A minibinder against a Streptococcus acetyltransferase

The target, a Streptococcus acetyltransferase or one domain of it: MLATPLSIYLVLVDDEEIIGFARYMTDEVEMTFIGELIIAKNYRRQGLDRRLIEEISTRHPMTRLELVSEEDNFYKAVGFSFIGHGFRKR

The starting binder, 64 residues long: MREIVSIPASNLSDSVRRALARLVEEFREIDADSGGSDRSERRRRIDPAFRSILARNGLAALLN

This is the structural model for those sequences.
């Protein structure tokens, strides 16, 4: 059923504090696009961004996860492949 | 304990939405915004809809 909202937020919570999140969109059948992935600075380099990505993949296993980023090495280490450049109008 | 809660955009309360926006602002303003004593003194309020979402995911303990 595709009558869901346009975006889904995964919110990472530590002792009632929100310390990061991912915002993504999915058609549930082909593509999941990750629009934002943010971890608070003091919590970086602990694998939390990878953990959020893996959670998205687990929840939507039939889809390709896609995003646009300049952090090539990080996303390649997580398992993404380069597929082309992104363009933004505005 | 660190937990992941999934929230569709239509279920975001204003209070949660503001908390996420402030995290984005803090992320982008790592070196800058000295806007006073608001940064760490008060816990952000979690509105009832977010509480319900946490409870449905077995995470009600994070509300207290």
């Amino acid at each position: 059923m595709l009558a869901t909202p346009l975006s889904i937020y995964l919110v990472l919570v530590d002792d009632e504090e929100i310390i990061g999140f991912a915002r993504y969109m999915t058609d549930e059948v082909e593509m999941t696009f990750i629009g934002e992935l943010i971890i608070a600075k003091n919590y970086r380099r602990q694998g939390l961004d990878r953990r959020l990505i893996e959670e998205i993949s687990t929840r939507h296993p039939m889809t390709r996860l896609e995003l646009v980023s300049e952090e090539d090495n990080f996303y390649k280490a997580v398992g993404f492949s380069f597929i082309g450049h992104g363009f933004r109008k505005r | 304990m660190r937990e992941i809660v999934s929230i569709p955009a239509s279920n975001l309360s204003d209070s949660v939405r503001r908390a996420l926006a402030r995290l984005v602002e803090e992320f982008r303003e790592i070196d800058a915004d000295s806007g006073g004593s608001d940064r760490s003194e008060r816990r952000r309020r979690i509105d009832p809809a977010f509480r319900s979402i946490l409870a449905r995911n077995g995470l009600a303990a994070l509300l207290n």

The site centers on the target's strands at L6 to D14, E17 to R23 and E36 to I39, with adjoining loops and the helix from L48 to R59. All structures and outcomes here are computed predictions, untested by experiment. Each variant is compared with its parent, the best design so far. The first parent is the starting binder, which cannot be placed on the target with confidence.

For E3D/V5I/L63F, the call is that predicted binding is flat. Binder D3 and I5 form backbone hydrogen bonds with target V13 and V11, as neighboring strands do in a sheet, while F63 finds no lasting contact. This pairing alone seems insufficient, and the starting binder stays the parent.

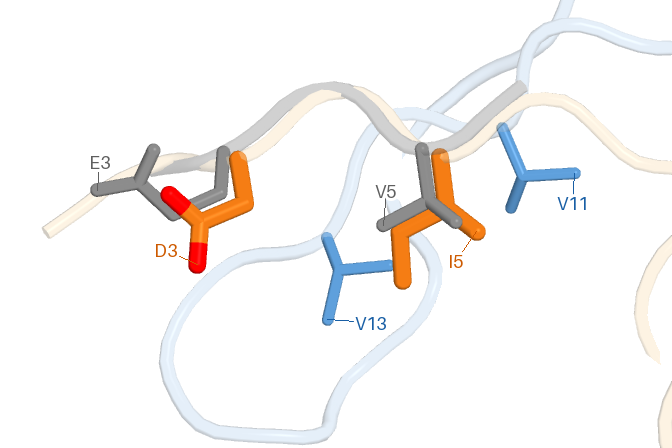
V5I and E3D beside target V11 and V13, with old side chains in gray, new ones in orange and target residues in blue. Dashes in these pictures mark polar contacts in a single prediction; the text follows the consensus of the predictions, so the two can differ.

With V5I/V24F, the modeled association improves greatly. Binder I5 again pairs with target V11, and F24, on the first helix, lies against target Y9, V11 and F21. A phenyl ring can cover more of this aromatic, hydrophobic patch than valine can. Since the previous variant had V5I without benefit, V24F is the likelier cause. This becomes the parent.

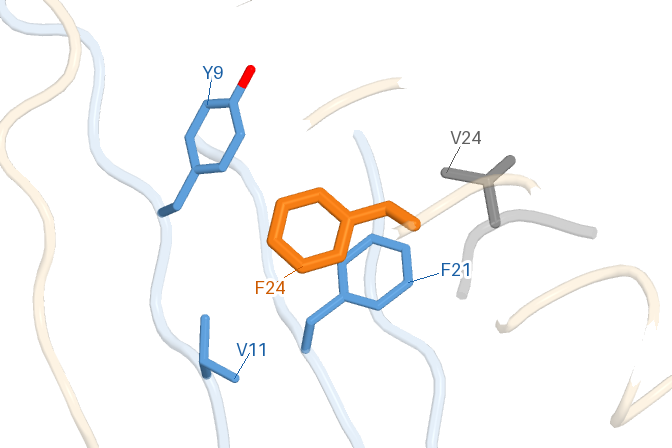
V24F with target Y9, V11 and F21, the old binder laid onto the new pose.

Introducing I7F/S10L/F24I severely impairs predicted binding, and the pose becomes uncertain. In the parent, binder I7 pairs with and leans on target Y9, while S10 hydrogen-bonds to the backbone of target S7. Leucine has no polar group to offer there, and isoleucine removes the ring at binder position 24. Either loss could matter, and the variant is dropped.

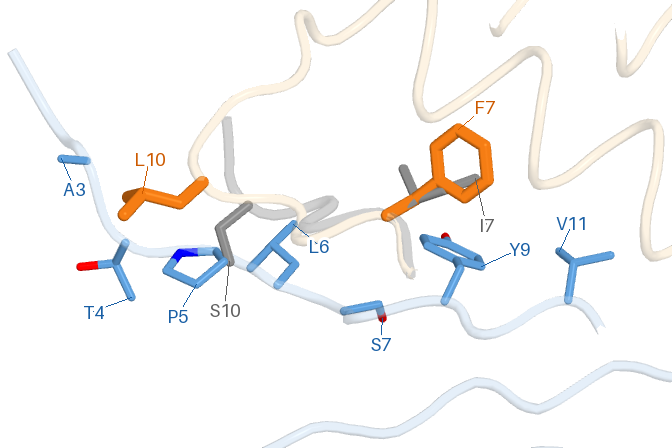
I7F and S10L near target P5, L6, S7, Y9 and V11.

The I5L/L20N/D31Y variant is predicted to bind far less strongly than the parent, with no reliable placement. Binder I5 pairs with target V11, and L20 only grazes target Y9. Binder D31 does more, hydrogen-bonding with target K41 and forming a salt bridge with target R44. Tyrosine lacks the charge for this basic loop, a plausible cause, though the other changes may contribute.

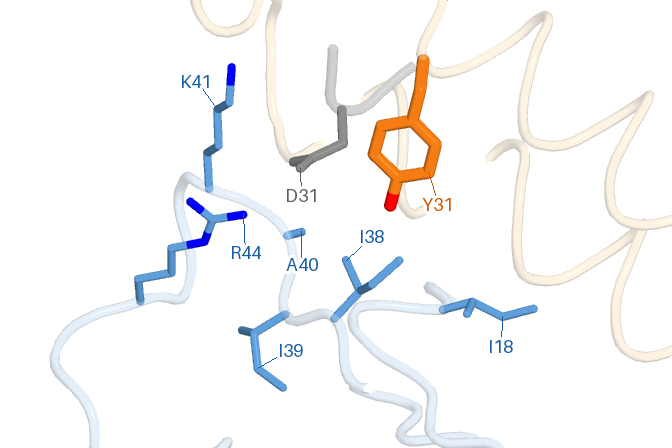
D31Y near target A40, K41 and R44, the variant laid onto the parent's pose.

Modeling suggests that with I7F/D47Y the binder gains affinity. Binder F7 keeps the pairing with target Y9 and now reaches V11 too. On the second helix, D47 sat against target E16, acid beside acid; Y47 keeps that contact without the like charge and extends to target V13. Binder I46 also meets target I18. Relieved repulsion and wider hydrophobic contact may both help, and both changes are carried forward.

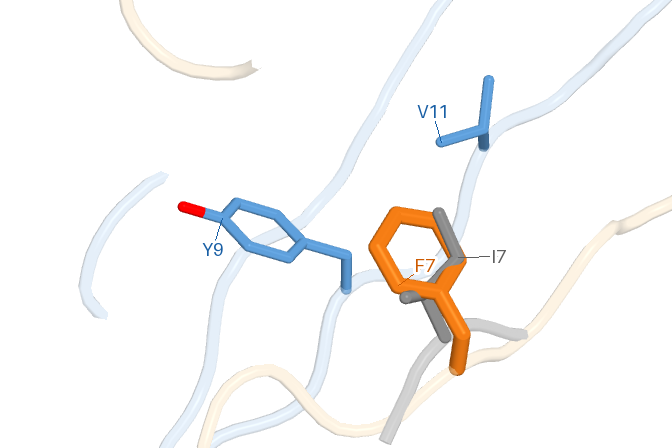
I7F beside target Y9 and V11.

Relative to this new parent, S40Q/Y47L shows a loss of predicted affinity. Binder S40 hydrogen-bonds to target E17 and N42, whereas the longer Q40 keeps only E17. L47 retains the tyrosine's partners and adds target I18. Binder R44 moves its salt bridge from target E17 to D15, and F7 leaves target V11. The disturbed polar network may outweigh the additions, which include a bridge from binder R51 to target E16.

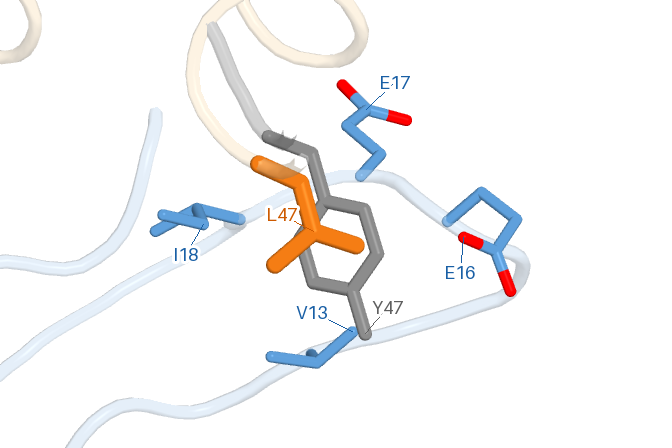
Y47L among target V13, E16, E17 and I18.

For R2V/A9L/S10N, predicted binding is up. Binder R2 had a salt bridge with target D14 and a hydrogen bond to Q46; V2 instead nestles against target L12, D14 and I19, with a backbone hydrogen bond to R51. L9 keeps the alanine's contacts and adds target R23. N10 bonds to the backbone of target P5 as well as S7, and rests on L6. Both ends of the binder's strand appear better seated, though the credit cannot be divided. This is the new parent.

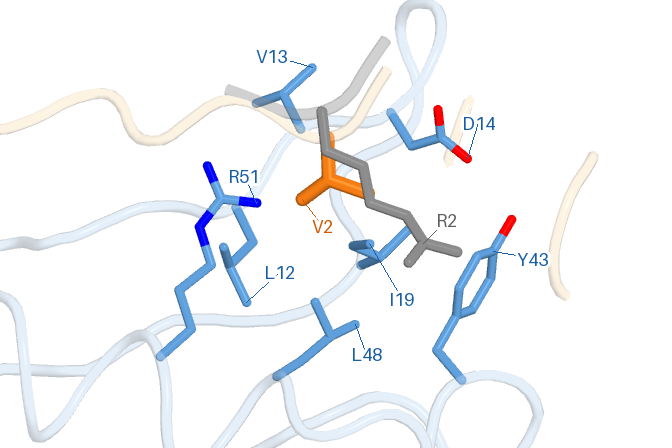
R2V with target L12, D14, I19, L48 and R51.

With M1K/V2I/E3Q, the modeled association holds, and the parent stays. Binder K1 loses the backbone hydrogen bond that M1 made to target D14, I2 adds target L48 to the valine's contacts, and Q3 pairs with target V13 just as E3 did. Position 3 works through its backbone, which may explain why its charge seems dispensable.

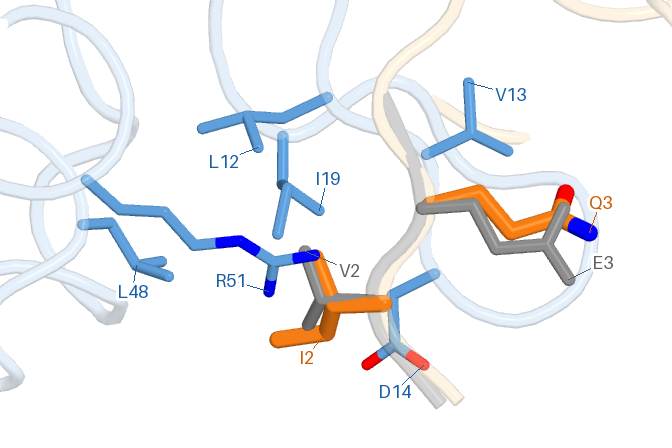
V2I and E3Q near target L12, V13, D14, I19 and L48.

Introducing F7A/R44Q impairs predicted binding. Binder A7 still pairs with the backbone of target Y9 but is too short to cover its ring. Binder Q44 stays against target E17 without the arginine's salt bridge, and smaller contacts shift on both helices. Lost packing and lost charge are each credible causes.

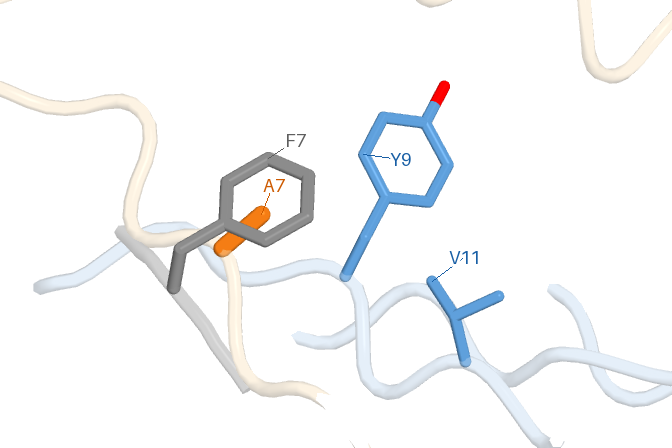
F7A beside target Y9 and V11.

The F27G/D31E variant is expected to bind far less strongly than the parent, and its pose is unresolved. Binder F27 spans target I18 through F21, plus I38 and A40, so glycine would leave a hollow and could loosen the first helix. Glutamate keeps the charge of binder D31 but may be too long for its fit against target K41 and R44. The two effects cannot be separated.

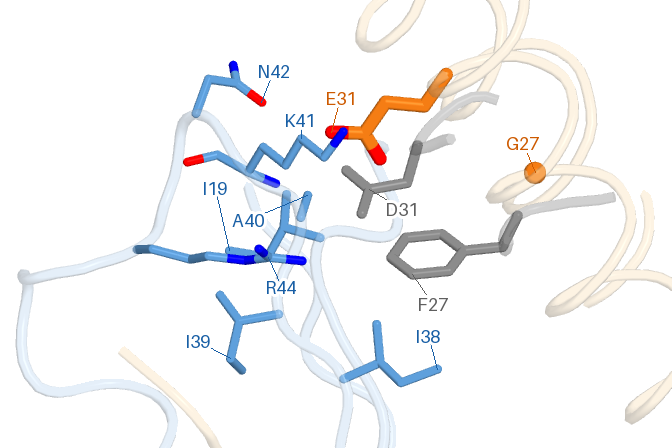
F27G and D31E near target I19, I38, A40, K41 and R44, the variant laid onto the parent's pose.

Modeling suggests that with M1L/F7I/P8H the binder retains its affinity. Binder L1 keeps the backbone bond to target D14. I7 pairs with target Y9 but loses the side-chain contact, while H8 settles against target I8, which proline only brushed. Either that compensates, or the ring at binder position 7 matters little. The parent is kept.

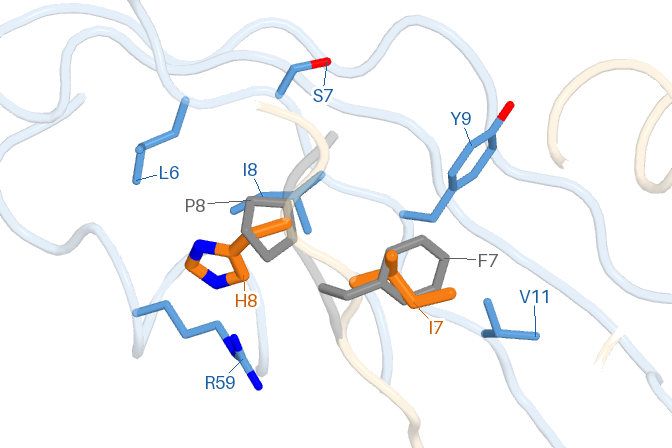
F7I and P8H near target S7, I8, Y9 and V11.

Compared with the parent, I4V/S40F shows a loss of predicted affinity. Binder I4 fits between the target's strand and helix, touching L10, L12, R51 and E55; the shorter valine reaches only L10. F40 leans on target N42 but cannot make the serine's hydrogen bonds, and binder R44 loses its bridge to target E17. Both the emptier groove and the weaker polar network probably cost something.

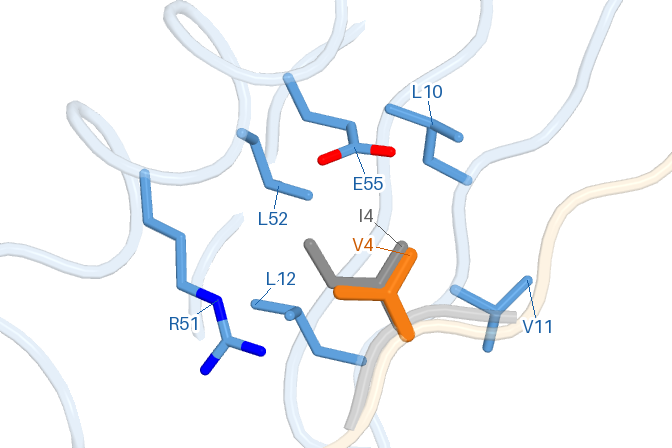
I4V with target L10, L12, R51 and E55.

For F27I/R39S, predicted binding is flat. Binder I27 keeps only target I18 and F21 from the phenylalanine's broad footprint, and neither residue at binder position 39 engages the target consistently. A medium hydrophobic side chain apparently suffices at position 27, but the parent is unchanged.

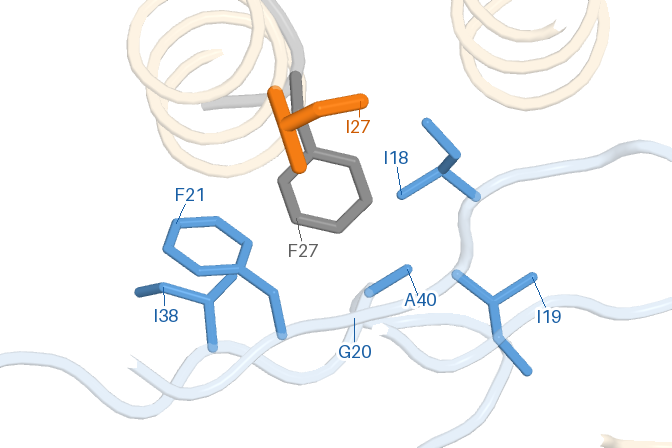
F27I among target I18, I19, F21, I38 and A40.

With S6P/F24H, the modeled association deteriorates sharply. Binder P6 touches target R59 without the serine's hydrogen bond, and proline is generally a poor fit in a strand. H24 keeps target Y9 and F21, but gives up V11 for R23 and a hydrogen bond to E36. A polar ring may serve this hydrophobic patch poorly, though the proline could be equally responsible.

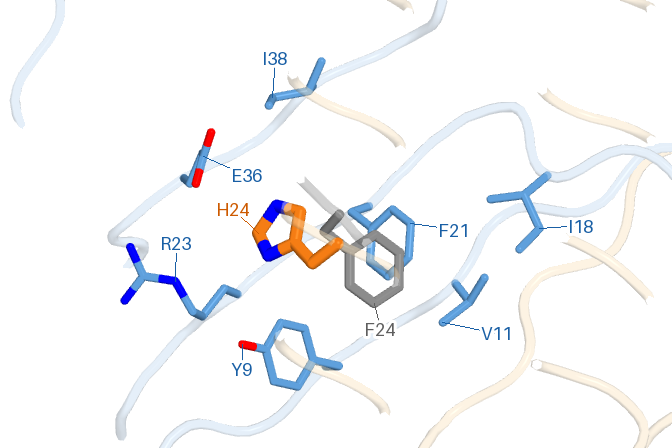
F24H with target Y9, V11, F21, R23 and E36.

Introducing S6I/R44L severely impairs predicted binding. Binder I6 gives up the hydrogen bond to target R59 and contacts L10, L12, R51, L52 and E55, largely the territory of binder I4, which hints at a displaced strand. Binder L44 cannot form a salt bridge with target E17, and binder S40 loses its bond to that residue too. The added hydrophobic contact does not appear to repay these losses.

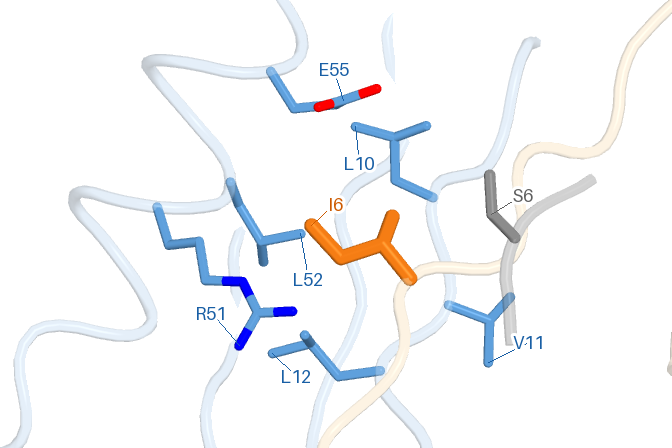
S6I with target L10, L12, R51, L52 and E55, the old binder laid onto the new pose.

The M1I/F27L/R28T variant is predicted to bind about as strongly as the parent, which stays. Binder I1 retains the backbone bond to target D14, and L27 touches only target I18. Binder T28 gives up the arginine's salt bridge with target E36 but keeps I38 and adds F21. The outcome is steadier than these thinner contacts would suggest.

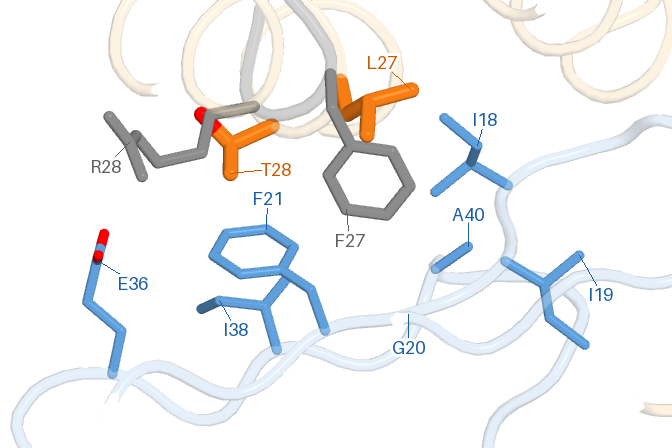
F27L and R28T near target I18, F21, E36 and I38.

Modeling suggests that with E3M/F24N/R43G the binder loses much of its affinity, and no dependable pose remains. Binder E3 pairs with target V13 through its backbone, which methionine could also do. More suspect are the small, polar asparagine replacing binder F24, and the glycine, which removes the bonds of binder R43 to target E17 and N42 and may weaken the second helix.

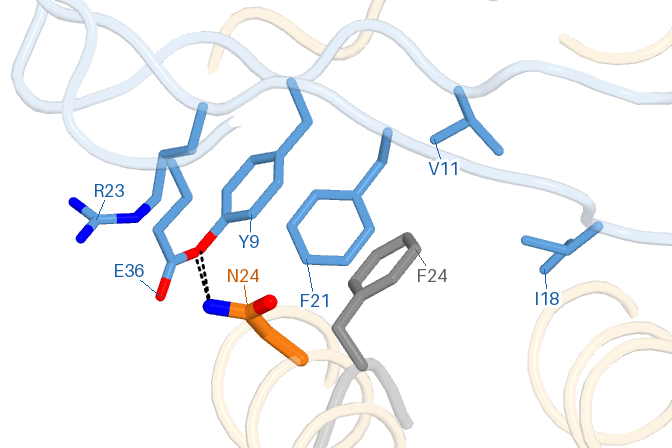
F24N near target Y9, V11 and F21.

Against the parent, V2M/R28M shows no change in predicted affinity. Binder M2 keeps target D14 and I19, trading L12 and the backbone bond to R51 for Y43 and L48. Binder M28 rests on target F21 and I38, so the salt bridge to target E36 again seems expendable.

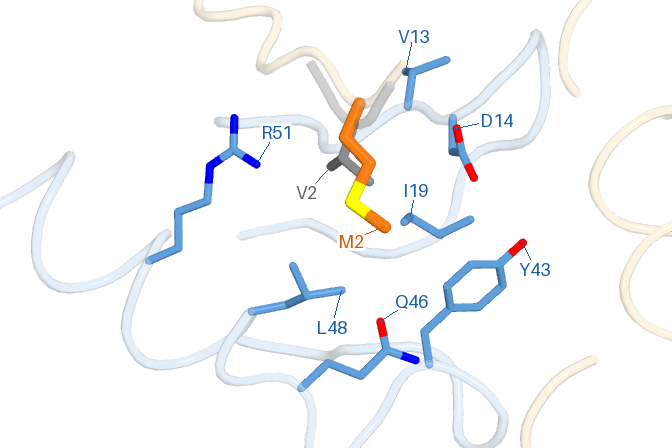
V2M with target D14, I19, Y43, L48 and R51.

The best design is therefore the standing parent, R2V/V5I/I7F/A9L/S10N/V24F/D47Y relative to the start. It has a confidently modeled interface and is predicted to bind far better than the starting binder.

Its sequence is: MVEIISFPLNNLSDSVRRALARLFEEFREIDADSGGSDRSERRRRIYPAFRSILARNGLAALLN

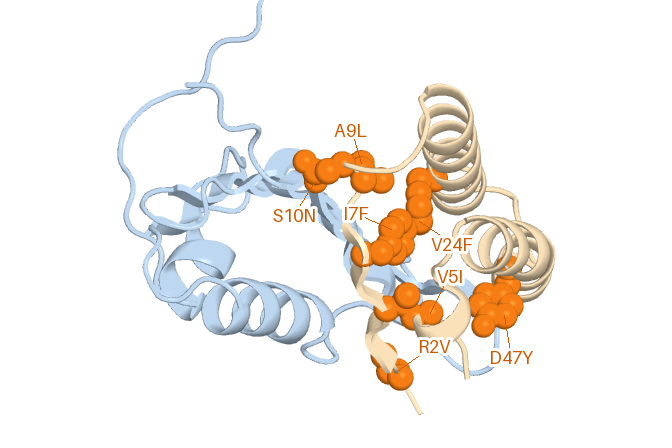
The final complex, target in pale blue and binder in pale orange, with side chains that differ from the start as orange spheres.

The predictions favor a binder strand paired along target S7 to V13, with helices covering the neighboring hydrophobic surface. The strongest case is for phenylalanine at binder position 24, over target Y9, V11 and F21. Variants with isoleucine, histidine or asparagine there all fare far worse, although each carries other changes. Binder position 27 accepts phenylalanine, isoleucine or leucine, and tyrosine at 47 suits target V13 and E16. Along the binder's strand, the favored pattern is a hydrophobic residue at 2, isoleucine at 4, serine at 6, phenylalanine or isoleucine at 7, leucine at 9 and asparagine at 10.

At the polar rim, the predictions favor binder D31 against target K41 and R44, and binder S40, R43 and R44 around target E17 and N42. Every variant altering one of these binder residues does worse, again never as a lone change. Binder positions 1, 3, 28 and 39 look tolerant. On this evidence, avoid glycine at binder positions 27 and 43, proline or isoleucine at 6, an acid facing target E16, and trading the bonds to target E17 for extra hydrophobic contact.